User: A tryptophan on one of the target's helices lies against both binding helices of this minibinder. The target is a DUF3168 domain-containing protein from Microbacteriaceae.

Target sequence: MRQHTAWLVATIQEIPALATKTFVTVAKYPAPSADVKVLPPYVVIHPTAGADKSDRLDGPAVTQSPRFVVHAVGLNADQAAWAAEAIKDQLLINGRGVIPEIPGERPGQVWYTSPLPIQLDTDVSPALCYHVAECGFSSDPA

Starting binder: HSRRDRRDLRFLESMFRDFEAAMREAEEAGEGESEEARERARALYENFLFFAEVFIKSTDDPEMREKFMELRKKAEKLWKKLQ

Backbone model:
Amino acid sequence: MRQHTAWLVATIQEIPALATKTFVTVAKYPAPSADVKVLPPYVVIHPTAGADKSDRLDGPAVTQSPRFVVHAVGLNADQAAWAAEAIKDQLLINGRGVIPEIPGERPGQVWYTSPLPIQLDTDVSPALCYHVAECGFSSDPA
Amino acid sequence: HSRRDRRDLRFLESMFRDFEAAMREAEEAGEGESEEARERARALYENFLFFAEVFIKSTDDPEMREKFMELRKKAEKLWKKLQ
């Protein structure tokens, strides 16, 4: 859902060092700066196919369960880990997920998991490190 | 010192080491490789300064701010050696 993705982007962008380094799908600045290389650390958010599960035609609104894969990218593992921890601290306070602010909805707490060790992407030169997190929340109609 | 400030300082120190290594590479580069090595060092310097400035502005701990400012000063000094 676009408003769910927008909330997550805005929330991560509240981290001052990531305000201009948080992207959806691809790490690319908007025009006219699309040719400017994005230097790590930076963040890429991938909304999943299940982020908006509503299949309403004319029916009542249903609970939505948006889900995201979040890549924290670094020139090395330390940079990736820094960005990953900054994101985690933004989404979890004392281990408890924040409650998103989505107009017209009643979201539950964000869940967050980091199922993988830091990965190496050797398909680029120089190789990059990235941390994979998954997060999401349920959101009921208001 | 807060946990966030300690994390940010460790990160900035790591970025400084990456910049320092790039500066050594630029100083040691042969004539054919010098422009690329200098461009890499410049990119890392500018990126380092960006994060340093953000941390200096965002911390509320004067001792941590001074530590961030000292790293910025060291980076500025090191960059001048290539100028």

How do they meet?

Advisor: That tryptophan, the target's Trp82, touches Arg7, Asp8 and Phe11 on binder helix 1, and Phe51 and Phe55 on helix 2. Every structure and every verdict on binding here is computed, not measured. Each step makes substitutions in the current lead, the best binder so far, and is compared with it.

User: What do A43V and F51W do?

Advisor: Predicted binding is far weaker. The binder's Phe51 nestles among the target's Ala17, Lys21, Pro41 and Trp82, while Ala43 only grazes target Leu39. Tryptophan may be too bulky there, but the variant yields no reliable bound structure to check.

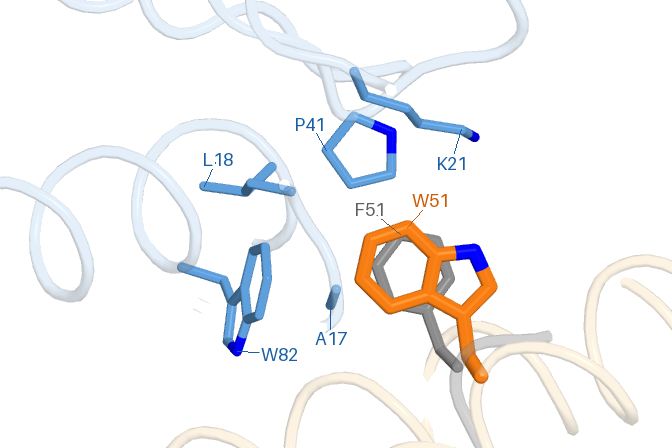
F51W beside target Ala17, Lys21, Pro41 and Trp82, with the old side chain gray, the new one orange and target residues blue. Dashes in these pictures mark polar contacts in a single prediction; the discussion ignores those that don't recur across predictions.

User: And R4K with D18N?

Advisor: Predicted binding is about the same, so the lead stays. Binder position 4 gives up a faint contact, and position 18 trades its hydrogen bond to target Asn76 for light touches. Neither interaction seems essential.

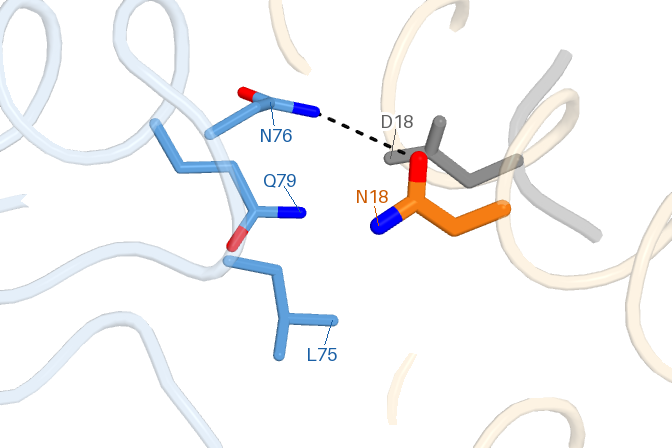
D18N near target Leu75, Asn76 and Gln79.

User: What about R3Y and A43P?

Advisor: They leave predicted binding essentially unchanged and are not kept. The binder's Tyr3 hydrogen-bonds to target Glu85, perhaps offsetting the salt bridge Arg3 loses with target Asp89. Proline, like alanine, just brushes target Leu39.

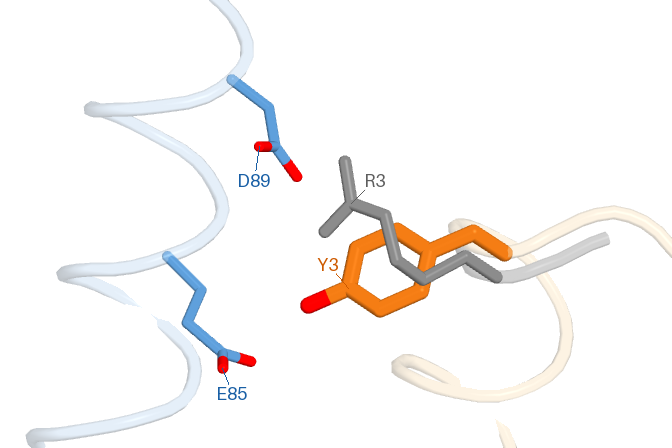
R3Y with target Glu85 and Asp89.

User: D18H and F50D?

Advisor: This pair is predicted to impair binding. The binder's His18 rests against target Leu75 and Asn76 without the old hydrogen bond. Its Asp50 loses the phenylalanine's packing on target Ala17 and Lys21, plausibly because a short, charged side chain covers them poorly.

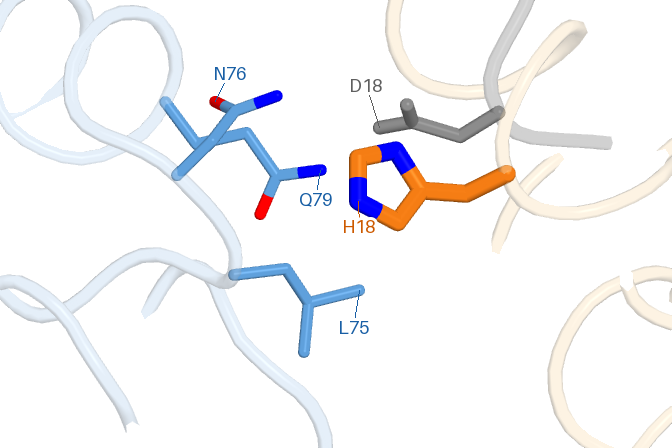
D18H beside target Leu75, Asn76 and Gln79.

User: How do R4V and R40D fare?

Advisor: The variant is predicted to bind better and becomes the current lead. The contacts don't explain why: the binder's Arg4 merely skims target Gln90, and neither new side chain holds a lasting contact with the target.

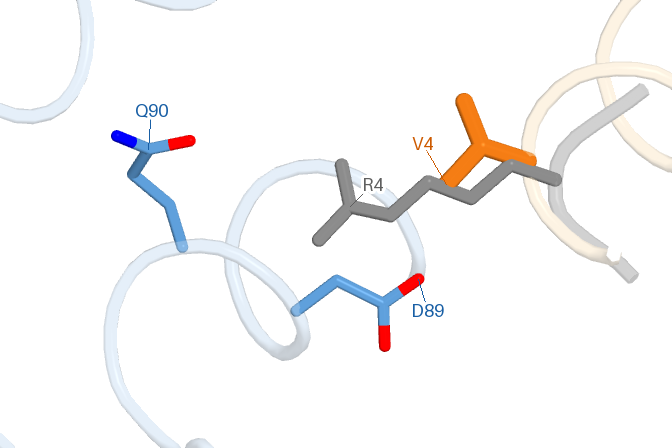
R4V near target Asp89 and Gln90.

User: Suppose the step is R3W with V54F.

Advisor: Predicted binding is much weaker, with no dependable placement of the binder. In the lead, Arg3 forms salt bridges with target Glu85 and Asp89, and Val54 sits against target Pro16 and Ala17. Tryptophan removes the charge and phenylalanine may crowd that patch; either could be responsible.

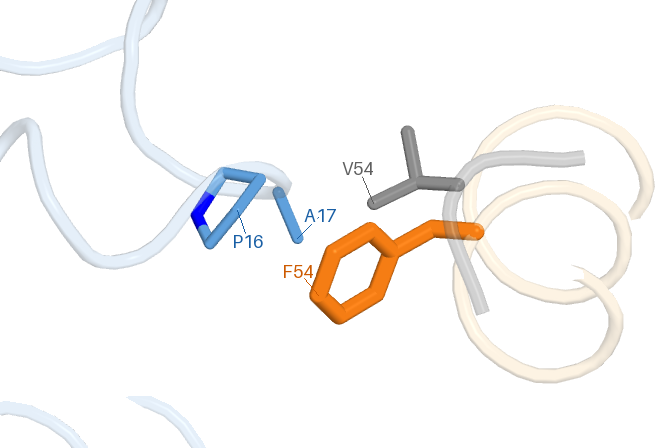
V54F against target Pro16 and Ala17.

User: And R3A with F50M?

Advisor: That design is predicted to bind worse. The binder's Met50 still lies against target Lys21, but Ala3 cannot reach the acidic residues that arginine pairs with. Binder Arg7 also leaves target Ala86, and binder Ser14 loses a hydrogen bond to target Asp78, so the cause may be shared.

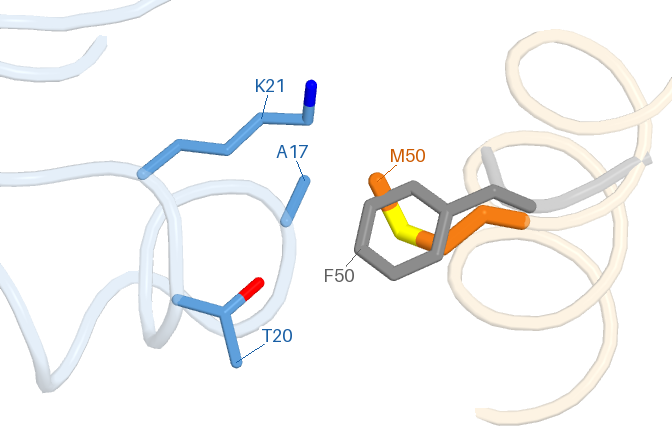
F50M with target Ala17, Thr20 and Lys21.

User: What happens with F50H, V54T, D60T and R72K?

Advisor: Together they are predicted to improve binding, and all four carry forward. The binder's His50 keeps a ring against target Lys21, packs on target Ala17 and hydrogen-bonds to that alanine's backbone. Its Thr54, shaped like valine, still covers target Pro16 and Ala17, while positions 60 and 72 stay off the interface. Histidine's mix of packing and polarity is an appealing explanation, though it is not isolated.

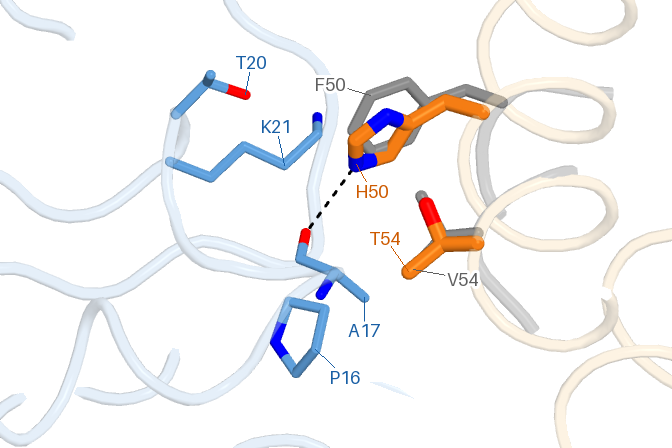
F50H and V54T beside target Pro16, Ala17, Thr20 and Lys21.

User: R7I and T54V?

Advisor: Predicted binding becomes far weaker. The binder's Arg7 stretches across target Trp82, Glu85 and Ala86 to a salt bridge with Asp89, whereas the shorter isoleucine hardly reaches Trp82. Valine keeps the contacts of binder Thr54, so lost coverage at position 7 is the likelier cause.

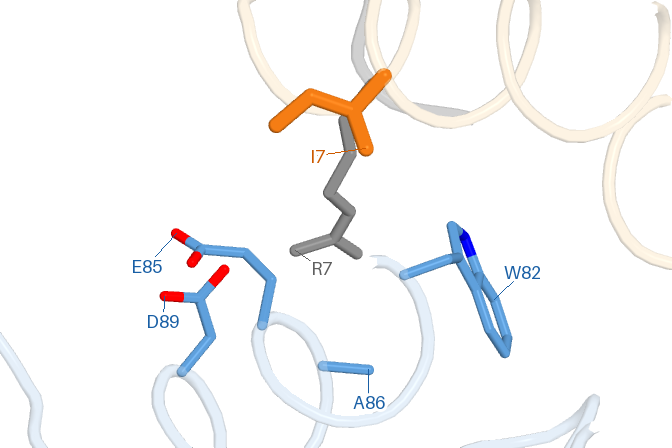
R7I with target Trp82, Glu85, Ala86 and Asp89.

User: What of V4N, D8E, N47F and F51Y?

Advisor: They are predicted to impair binding severely, leaving no credible bound structure. In the lead, Asp8 hydrogen-bonds to target Trp82, and Asn47 to target Lys21 and the Pro40 backbone. Phenylalanine cannot make those bonds, glutamate lengthens position 8, and tyrosine adds a hydroxyl at the enclosed position 51. The effects cannot be separated.

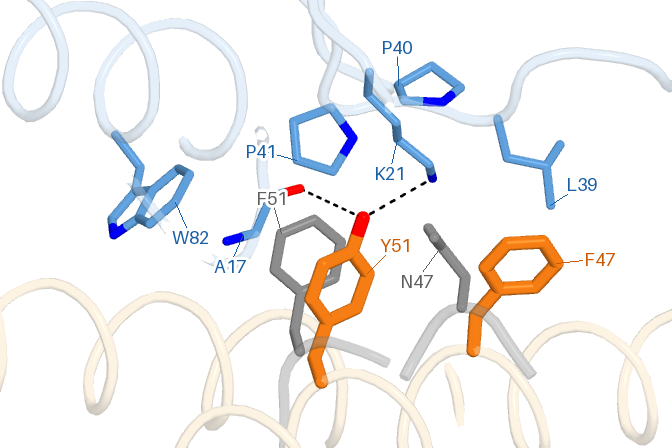
F51Y and N47F among target Ala17, Lys21, Leu39, Pro40, Pro41 and Trp82.

User: How about F11L with D18N?

Advisor: Predicted binding is stronger, making this the current lead. The binder's Leu11 packs on target Pro41, Gln79 and Trp82, as phenylalanine does. Its Asn18, replacing a loosely touching aspartate, meets target Leu75 and hydrogen-bonds to Gln79. Binder Ser14 gains hydrogen bonds to target Asn76 and Gln79, and binder Met15 reaches target Pro41. The smaller leucine may let helix 1 settle closer.

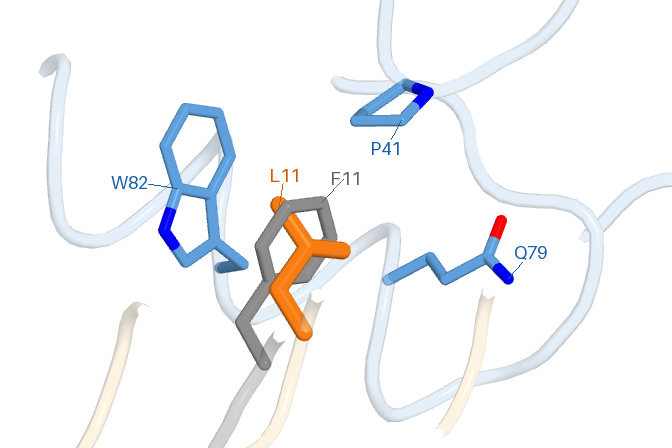
F11L beside target Pro41, Gln79 and Trp82.

User: And S14A with F51H?

Advisor: The binder is predicted to bind much worse. Its Ala14 lacks the hydroxyl that bonds to target Asn76 and Gln79. Its His51 hydrogen-bonds to target Lys21 and still touches Pro41 and Trp82, but no longer packs on Ala17 or Lys21. New salt bridges elsewhere apparently cannot compensate.

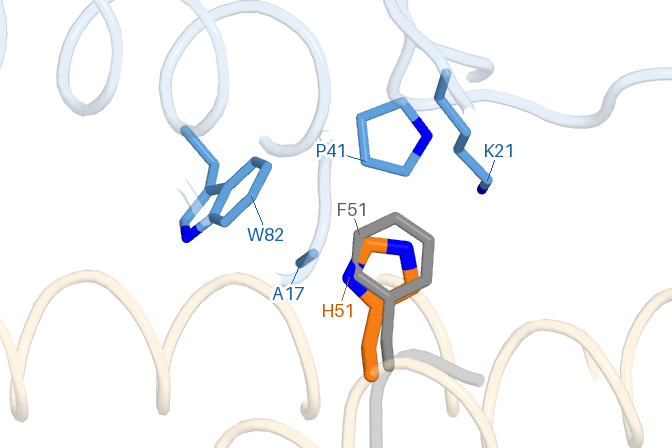
F51H among target Ala17, Lys21, Pro41 and Trp82.

User: What do R7Y and L44V bring?

Advisor: There is little change in predicted binding, and the lead stands. The binder's Tyr7 keeps only packing on target Glu85, and Val44 draws back from target Leu39. New salt bridges, from binder Arg3 to target Asp89 and binder Arg10 to target Asp78, may make up the difference. So a positive charge at position 7 seems dispensable in this setting.

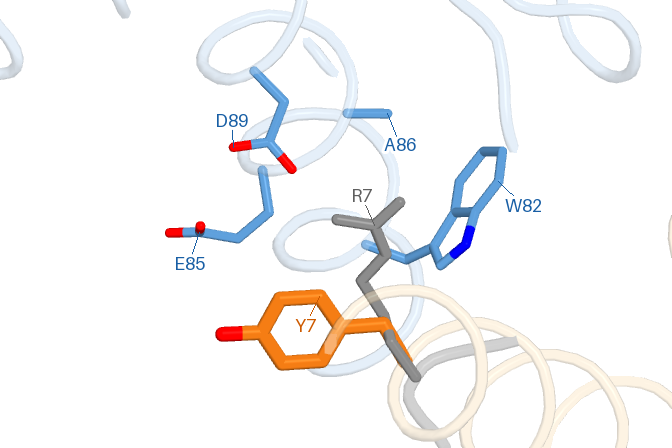
R7Y with target Trp82, Glu85, Ala86 and Asp89.

User: N18D and R38K?

Advisor: Predicted binding holds level, and neither is adopted. The binder's Asp18 meets target Leu75 and Gln79 just as asparagine does, and position 38 makes no stable contact. This suggests that F11L, more than D18N, accounts for the earlier gain.

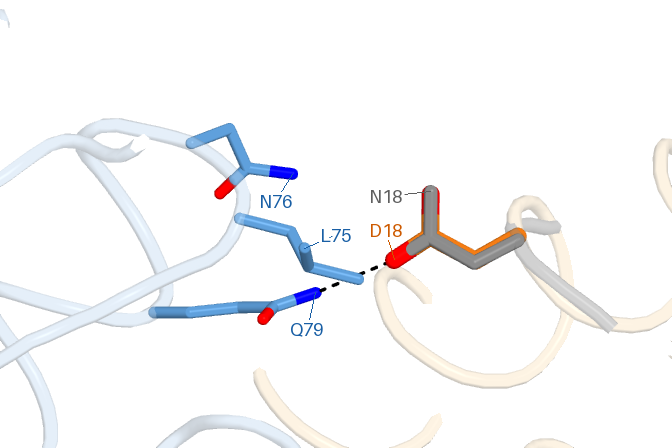
N18D near target Leu75, Asn76 and Gln79.

User: What about S14K with H50S?

Advisor: These substitutions are predicted to impair binding. The binder's Lys14 forms a salt bridge with target Asp78 but gives up serine's hydrogen bonds, and binder Asn18 loses its contacts too. Binder Ser50 appears too short to reach target Ala17 and Lys21.

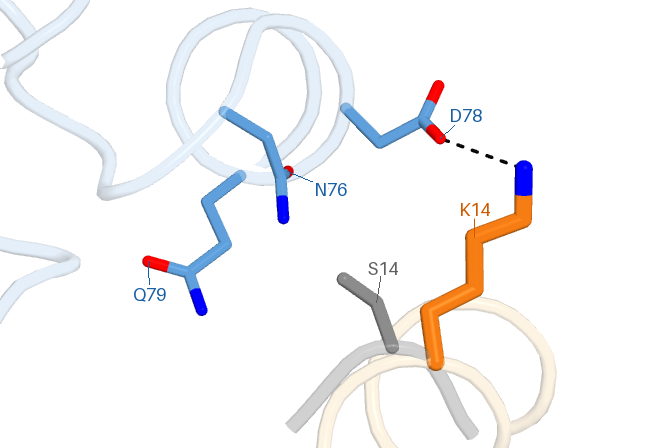
S14K with target Asn76, Asp78 and Gln79.

User: And V4K, F16L, N18D and K73R?

Advisor: The design is predicted to bind about as well as the lead, which stays. Binder positions 4, 16 and 73 lie clear of the target before and after. Binder Asp18 keeps the hydrogen bond to target Gln79, though it slips off Leu75.

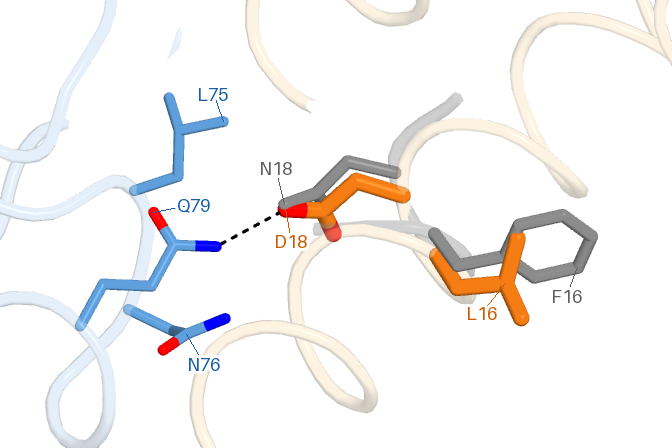
N18D and F16L, with target Leu75, Asn76 and Gln79.

User: Which design comes out best overall?

Advisor: The one carrying R4V, F11L, D18N, R40D, F50H, V54T, D60T and R72K. It is predicted to bind far better than the start, with a confidently modelled interface.

Final binder: HSRVDRRDLRLLESMFRNFEAAMREAEEAGEGESEEAREDARALYENFLHFAETFIKSTTDPEMREKFMELKKKAEKLWKKLQ

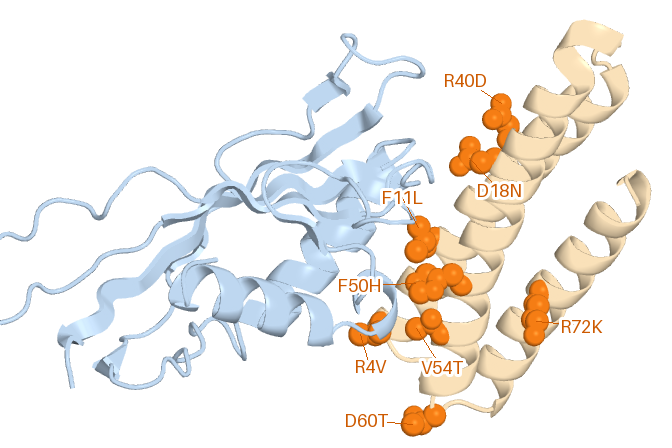
The whole final complex, with the target pale blue, the binder pale orange and side chains that differ from the start as orange spheres.

User: So what does this target want from a binder?

Advisor: The predictions favor close, mostly nonpolar packing around the target's Trp82 and Pro41, supplied by the binder's Leu11, Met15, Phe51 and Phe55, with Asp8 hydrogen-bonding to the tryptophan. Along helix 1, they favor a long side chain such as arginine at 7, facing target Glu85 and Asp89. Small polar residues suit the target's Asn76 and Gln79: serine at 14, and asparagine or aspartate at 18.

On helix 2, they favor asparagine at 47 for target Lys21 and the Pro40 backbone, a ring such as histidine at 50 over target Ala17 and Lys21, and compact threonine or valine at 54 against target Pro16.

Because substitutions always come in groups, the warnings are inferences. Avoid replacing Phe51, even with another aromatic, or giving up Ser14. Designs with isoleucine at 7, a short side chain at 50 or a bulky one at 54 are also predicted to bind worse.